# Fitting a nanobody to a helical face of a Lacal_2735 family protein

This site on the Lacal_2735 family protein from Nonlabens mixes two kinds of chemistry. Its helices display aromatic and small nonpolar side chains among lysines, glutamates and an arginine, so a binder has to cover a partly oily surface while leaving the nearby charges with partners or with water.

Target sequence: MDSGKEIERVKKQIEIKEKHYTQLISKAFKVAPKDRKWSERLCSIAKELKNEIQQLRIKMEQYQEV

Starting nanobody (VHH): QVQLVESGGGLVQAGGSLRLSCAASGYTLNNKPVGWFRQAPGKEREGVAAMDDDGSLTLYADSVKGRFTISRDKGKNTVYLQMDSLKPEDTATYYCAAVLIDSGGNARFQWGQGTQVTVSS

A model of the two together, with the target as the first chain:
């Protein structure tokens, strides 16, 4: 089993998802004054994504334990 | 009862500074996305600054970047907007907002009533 290869795959997933999270929050902020409901929906999606990122970080920490 | 209350607005000369506060009652701001918005008479409300739930991401409108700073004091359940190098075009009613997420994952904005900032030339 190659734990180092799995750790790198999880790191890449986290990086991609963090970029997407930043884009969602930025868009939610920009549209909030004009379309509250759309902004609220973007915030909901961003929260789900942040939860996914947290789960990946927990998974990565488990691989790094001795 | 859940409320957001802004304070710290007033009249200030161009080039001056003000610090706005947004205090919450009935819930904690500590783990919630928060933002500051403003609206001048005859203009659309616009975003000024925002901070996500854990503070890892901050955002600013281009017009205020480098002059305004959003911050949070978790112990006081309060969010701040430090406004430096104020210009007459910063004159507006400033609103605080927080994002509450229910158990179903649905986000809703909670808004304050606003505080007036007037910058004279």
């Amino acid at each position: 089993m190659d734990s180092g290869k799995e750790i790198e795959r999880v790191k890449k997933q986290i990086e991609i998802k963090e970029k997407h999270y930043t884009q969602l929050i930025s868009k939610a902020f920009k549209v909030a004054p004009k379309d509250r409901k759309w902004s609220e929906r973007l915030c909901s999606i961003a929260k789900e994504l942040k939860n996914e990122i947290q789960q990946l970080r927990i998974k990565m920490e488990q691989y790094q334990e001795v | 009862q859940v409320q957001l209350v802004e304070s710290g607005g007033g009249l200030v000369q161009a080039g001056g500074s003000l610090r706005l506060s947004c205090a919450a009652s009935g819930y904690t701001l500590n783990n919630k996305p928060v933002g500051w918005f403003r609206q001048a008479p005859g203009k659309e409300r616009e975003g000024v600054a925002a901070m996500d739930d854990d503070g890892s991401l901050t955002l600013y409108a281009d017009s205020v970047k480098g002059r305004f700073t959003i911050s949070r004091d978790k112990g006081k359940n309060t969010v701040y907007l430090q406004m430096d190098s104020l210009k007459p075009e910063d004159t507006a009613t400033y609103y605080c907002a927080a994002v509450l997420i229910d158990s179903g994952g649905n986000a809703r904005f909670q808004w304050g009533q606003g505080t007036q900032v007037t910058v004279s030339s």

Numbering is sequential along each chain and follows no antibody scheme. All structures and binding outcomes here are computational estimates, and none has been measured.

In the starting model, the binder's CDR2 sets aspartates against target Lys47 and Lys50, and leucines along the stretch from target Thr22 to Phe29. CDR3 lies across the target from Ala32 to Lys47, while the framework meets the region around target Pro33. Each step modifies the baseline, meaning the best design so far.

## Step 1: K32L+D53S+F109L

K32L+D53S+F109L ranks far lower than the starting design, which remains the baseline. Binder Lys32 has no stable partner, but Asp53 forms salt bridges with target Lys47 and Lys50, and binder Phe109 rests against target Ala32, Arg36, Ser39, Glu40 and Cys43. The variant cannot be placed reliably on the target, and the loss cannot be assigned to any one substitution.

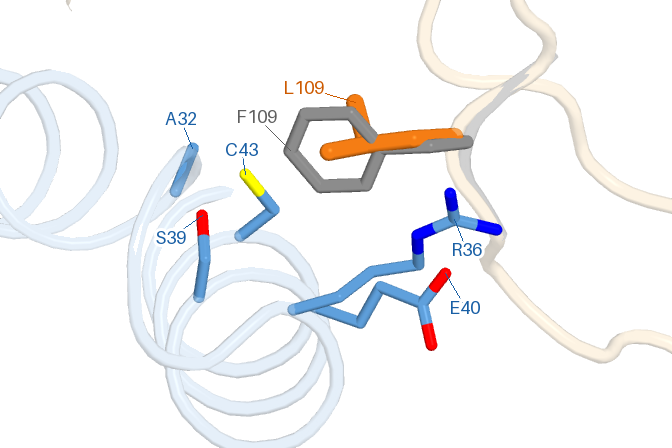
F109L is overlaid on the baseline pose, with the old side chain gray, the new one orange, and target Ala32, Arg36, Ser39, Glu40 and Cys43 blue. Throughout, dashed lines are the polar contacts of just the one model drawn; only those that persist from model to model count as bonds in the text.

## Step 2: L57K+I101V+F109I

With L57K+I101V+F109I, the design ranks far lower and is set aside. Lysine brings a charge to where binder Leu57 covers target Thr22 and Ile25. Valine shortens the side chain beside target Lys47, and isoleucine replaces the ring at binder position 109. Any of these could matter, but the modelled pose is too uncertain to say which.

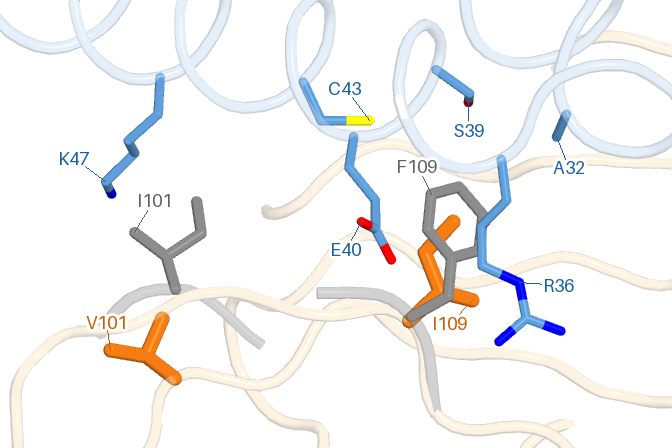
F109I and I101V are superimposed on the baseline pose near target Ala32, Arg36, Glu40, Cys43 and Lys47.

## Step 3: D54S+L57K+F109S

The combination D54S+L57K+F109S also ranks far lower, leaving the baseline unchanged. It removes the binder carboxylate at 54 that pairs with target Lys50 and makes two nonpolar contact residues polar. No dependable pose emerges. Lost hydrophobic coverage is a plausible cause, though the effects are not separated.

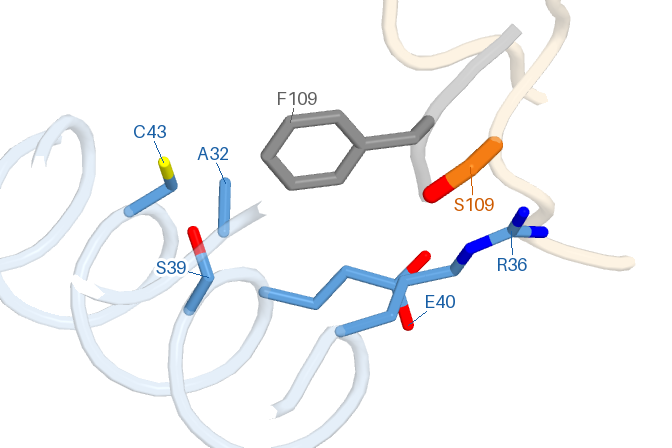
F109S is laid onto the baseline pose beside target Ala32, Arg36, Ser39, Glu40 and Cys43.

## Step 4: D53W

D53W ranks higher and becomes the baseline. This CDR2 position gives up its salt bridges to target Lys47 and Lys50, and the indole instead lies against those lysines and target Tyr21, Ile25 and Ala46. Binder Asp52 gains packing with target Tyr21, while binder Gly105 loses its backbone hydrogen bond to target Ser44. Lysine has a long hydrocarbon stem, and covering these stems and their nonpolar neighbours appears to be worth more here than pairing the charges.

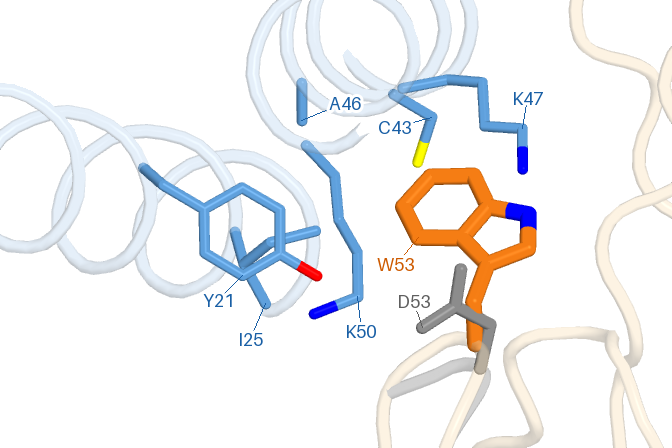
D53W is shown among target Tyr21, Ile25, Cys43, Ala46, Lys47 and Lys50.

## Step 5: V99F+A107V+F109L

Together, V99F+A107V+F109L rank higher, and all three CDR3 substitutions are carried forward. Binder Val99 meets only target Cys43, whereas phenylalanine also reaches Ala28, Phe29 and Ser39. Binder Val107 contacts target Glu40, Cys43 and Ser44 but lacks alanine's backbone hydrogen bond to Ser44. Binder Leu109 releases target Ser39 and Cys43 while keeping Ala32, Arg36 and Glu40.

Nearby, binder Pro33 gains contact with target Phe29 as binder Leu59 loses it, and binder Trp111 picks up target Ala32 and Pro33. The new ring may fill space between the helices, although this step alone cannot apportion credit.

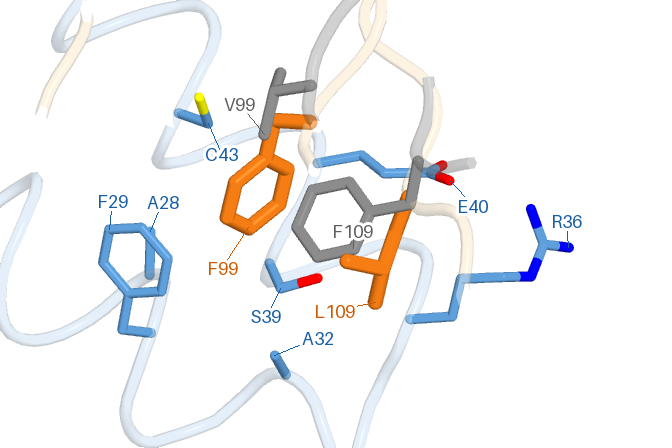
V99F and F109L appear with target Ala28, Phe29, Ala32, Arg36, Ser39, Glu40 and Cys43.

## Step 6: D52Y

The D52Y variant ranks lower, so Asp52 stays. The aspartate hydrogen-bonds to target Tyr21 and forms a salt bridge with target Lys50. Tyrosine touches both but preserves neither polar interaction. Binder Trp53 also loses contact with target Cys43 and Lys47, and the salt bridge from binder Glu44 to target Lys34 disappears. A compact carboxylate seems to suit this spot better than a ring.

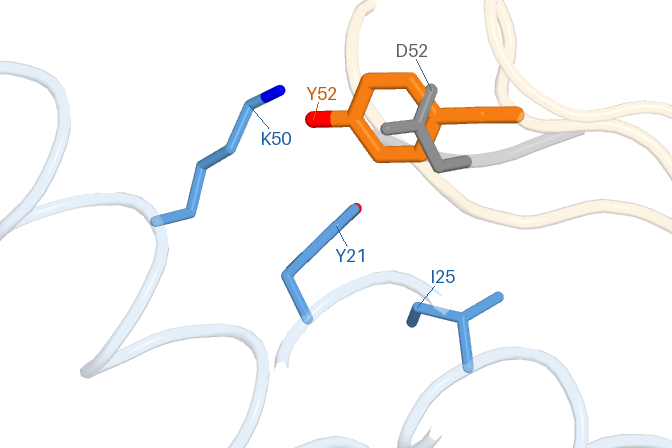
D52Y is drawn beside target Tyr21, Ile25 and Lys50.

## Step 7: L109F

Reverting with L109F leaves the ranking about the same, and the baseline keeps leucine. Both residues contact target Ala32, Arg36 and Glu40 and make a backbone hydrogen bond to Glu40, although with phenylalanine, binder Phe37 and Trp111 lose touch with target Ala32. Either side chain appears adequate, so F109L is unlikely to explain the gain in step 5.

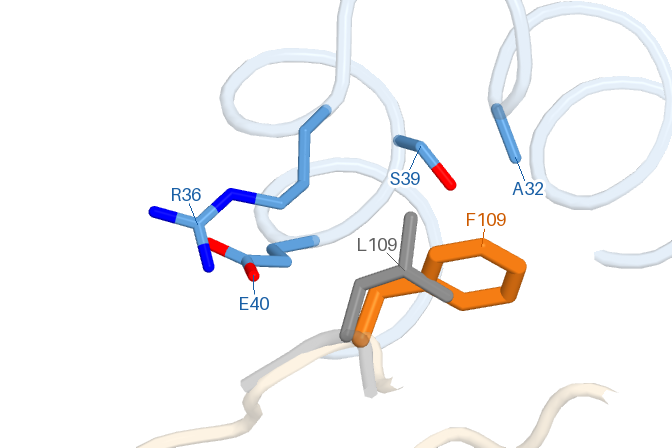
L109F faces target Ala32, Arg36, Ser39 and Glu40.

## Step 8: F99V

F99V ranks far lower, and Phe99 is retained. Valine only grazes target Cys43 and no longer reaches Ala28, Phe29 or Ser39. Binder Pro33 also parts from target Phe29, and binder Val107 from target Cys43. This single reversal shows that the baseline depends on the ring, probably both to fill space and to support neighbouring contacts.

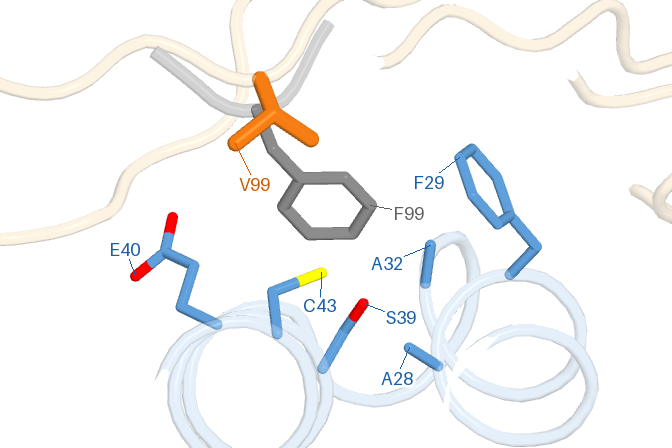
F99V is shown with target Ala28, Phe29, Ala32, Ser39, Glu40 and Cys43.

## Step 9: L109K

With L109K, the design ranks far lower and is dropped. Leucine's contacts with target Ala32, Arg36 and Glu40 give way to an unreliable pose. Lysine could in principle pair with target Glu40, but partly burying a positive charge near target Arg36 probably costs more than that would return.

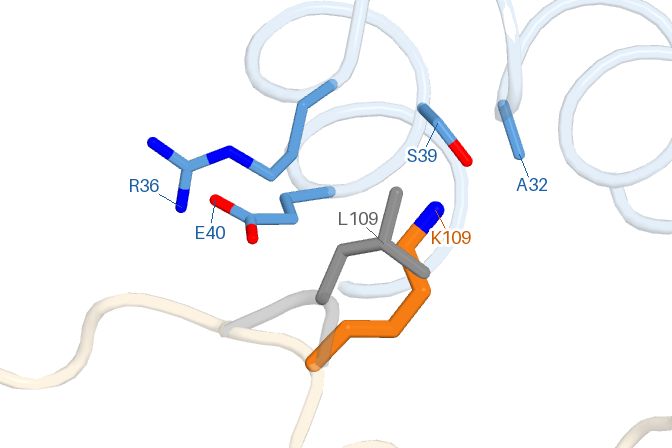
L109K is overlaid on the baseline pose near target Ala32, Arg36, Ser39 and Glu40.

## Step 10: P33V+D54N+L59M

P33V+D54N+L59M ranks lower, and none of it is kept. Binder Val33 and Met59 retain their contacts with target Phe29 and Ser26, respectively, and both add target Ile25. Binder Asn54, being neutral, trades the salt bridge to target Lys50 for a glancing contact. The lost charge pair may outweigh the added packing, but no variant tests it alone.

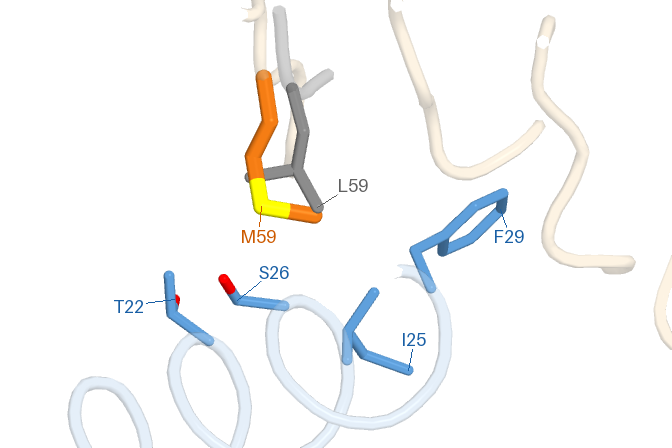
L59M sits alongside target Thr22, Ile25, Ser26 and Phe29.

## Step 11: I101L

The substitution I101L ranks lower, so isoleucine remains. Both isomers lie against target Lys47, and the contacts do not explain the difference.

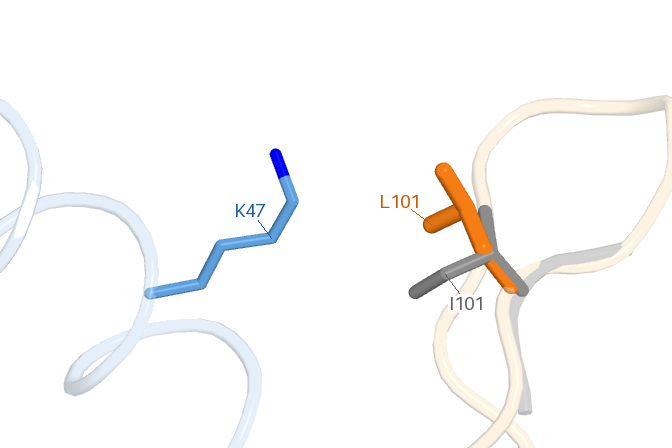
I101L is drawn next to target Lys47.

## Step 12: L59I

L59I ranks about level with the baseline, which keeps Leu59. Either side chain meets target Ser26, suggesting that branching matters little at this CDR2 position.

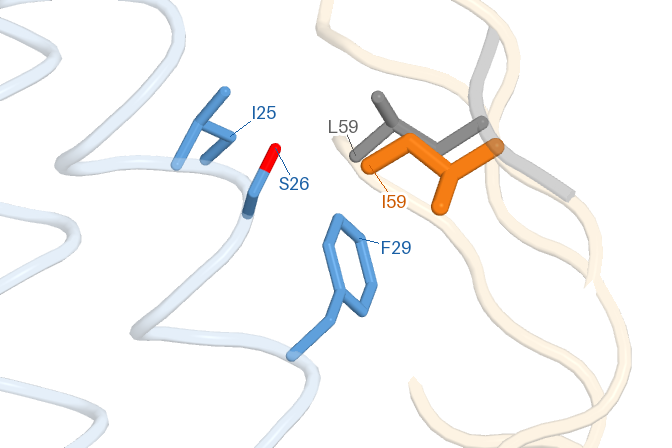
L59I appears with target Ile25, Ser26 and Phe29.

## Step 13: F99S

The F99S variant ranks far lower and is discarded. Its placement on the target is uncertain, but a small polar serine presumably cannot cover target Ala28, Phe29, Ser39 and Cys43 as the ring does. Together with the valine result, this points to a need for nonpolar bulk.

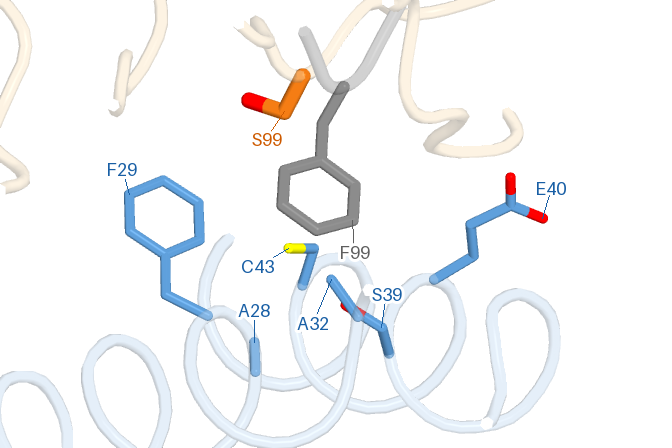
F99S is superimposed on the baseline pose among target Ala28, Phe29, Ala32, Ser39, Glu40 and Cys43.

## Step 14: S56W

S56W ranks higher and joins the baseline. The CDR2 serine hydrogen-bonds to target Lys50, whereas tryptophan leans against target Glu18 and Tyr21. The broad ring probably gains more by extending coverage along the helix than is lost with the hydrogen bond, especially as that lysine still pairs with binder Asp52 and Asp54.

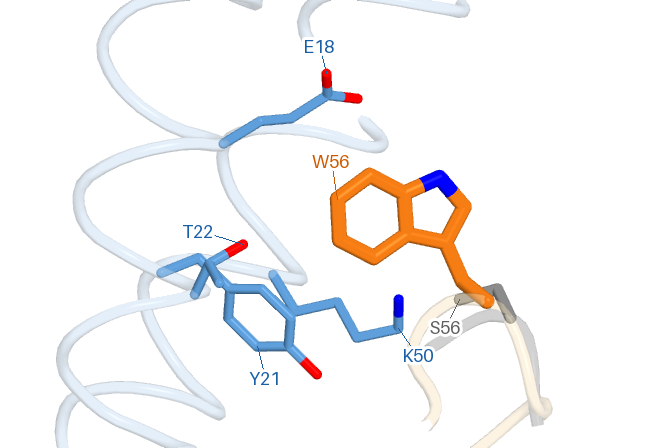
S56W is shown near target Glu18, Tyr21, Thr22 and Lys50.

## Step 15: L109R

With L109R, the design ranks far lower, and leucine stays. No trustworthy pose is found to compare with leucine's fit against target Ala32, Arg36 and Glu40. The result echoes lysine and suggests that this spot tolerates positive charge poorly.

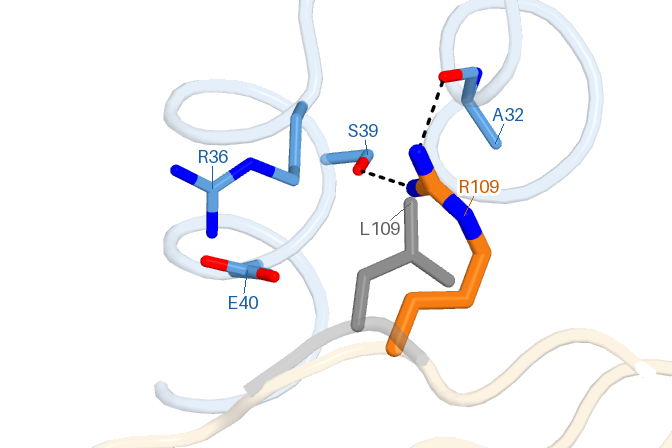
L109R is laid onto the baseline pose beside target Ala32, Arg36, Ser39 and Glu40.

## Step 16: V34L

V34L ranks lower and is not adopted. Valine and leucine at this CDR1 position each make only marginal contact with target Phe29, so the interface offers no clear explanation.

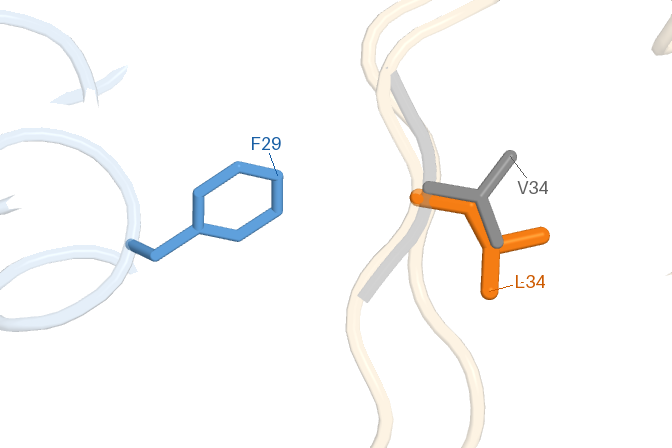
V34L is drawn with target Phe29.

## The resulting design: D53W+S56W+V99F+A107V+F109L

The best design overall is the baseline from step 14. It ranks far higher than the start, and its interface is predicted with confidence.

Final sequence: QVQLVESGGGLVQAGGSLRLSCAASGYTLNNKPVGWFRQAPGKEREGVAAMDWDGWLTLYADSVKGRFTISRDKGKNTVYLQMDSLKPEDTATYYCAAFLIDSGGNVRLQWGQGTQVTVSS

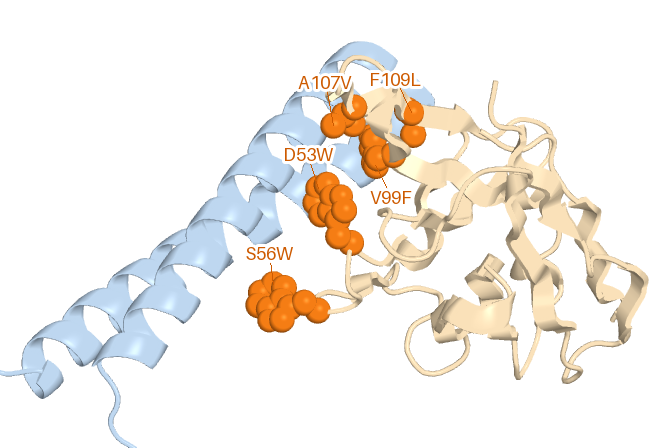
The whole final complex shows the target in pale blue and the binder in pale orange, with side chains that differ from the start as orange spheres.

## What this target wants from a binder

The predictions favor large aromatic side chains over the target's nonpolar surface. Binder Phe99 covers target Ala28, Phe29 and Cys43, binder Trp53 spans from target Tyr21 and Ile25 to the lysines, and binder Trp56 extends the interface to target Glu18. Binder position 109 does about equally well with leucine or phenylalanine, each with a backbone hydrogen bond to target Glu40.

Around this core, the models favor binder Asp52 against target Tyr21 and Lys50 and, less certainly, binder Asp54 against the same lysine. Isoleucine is preferred to leucine at binder position 101, while either serves at 59. Framework Phe37, Glu44, Arg45 and Trp111 meet the target from Phe29 to Lys34, though their importance is untested.

The predictions argue most strongly against a small residue at binder position 99 or a positive charge at 109, and also against tyrosine at 52 and leucine at 34. Lysine at 57 is suspect, but appears only in combinations. A nearby target charge is not enough reason to install the opposite charge, since nonpolar side chains rank higher at both 53 and 109.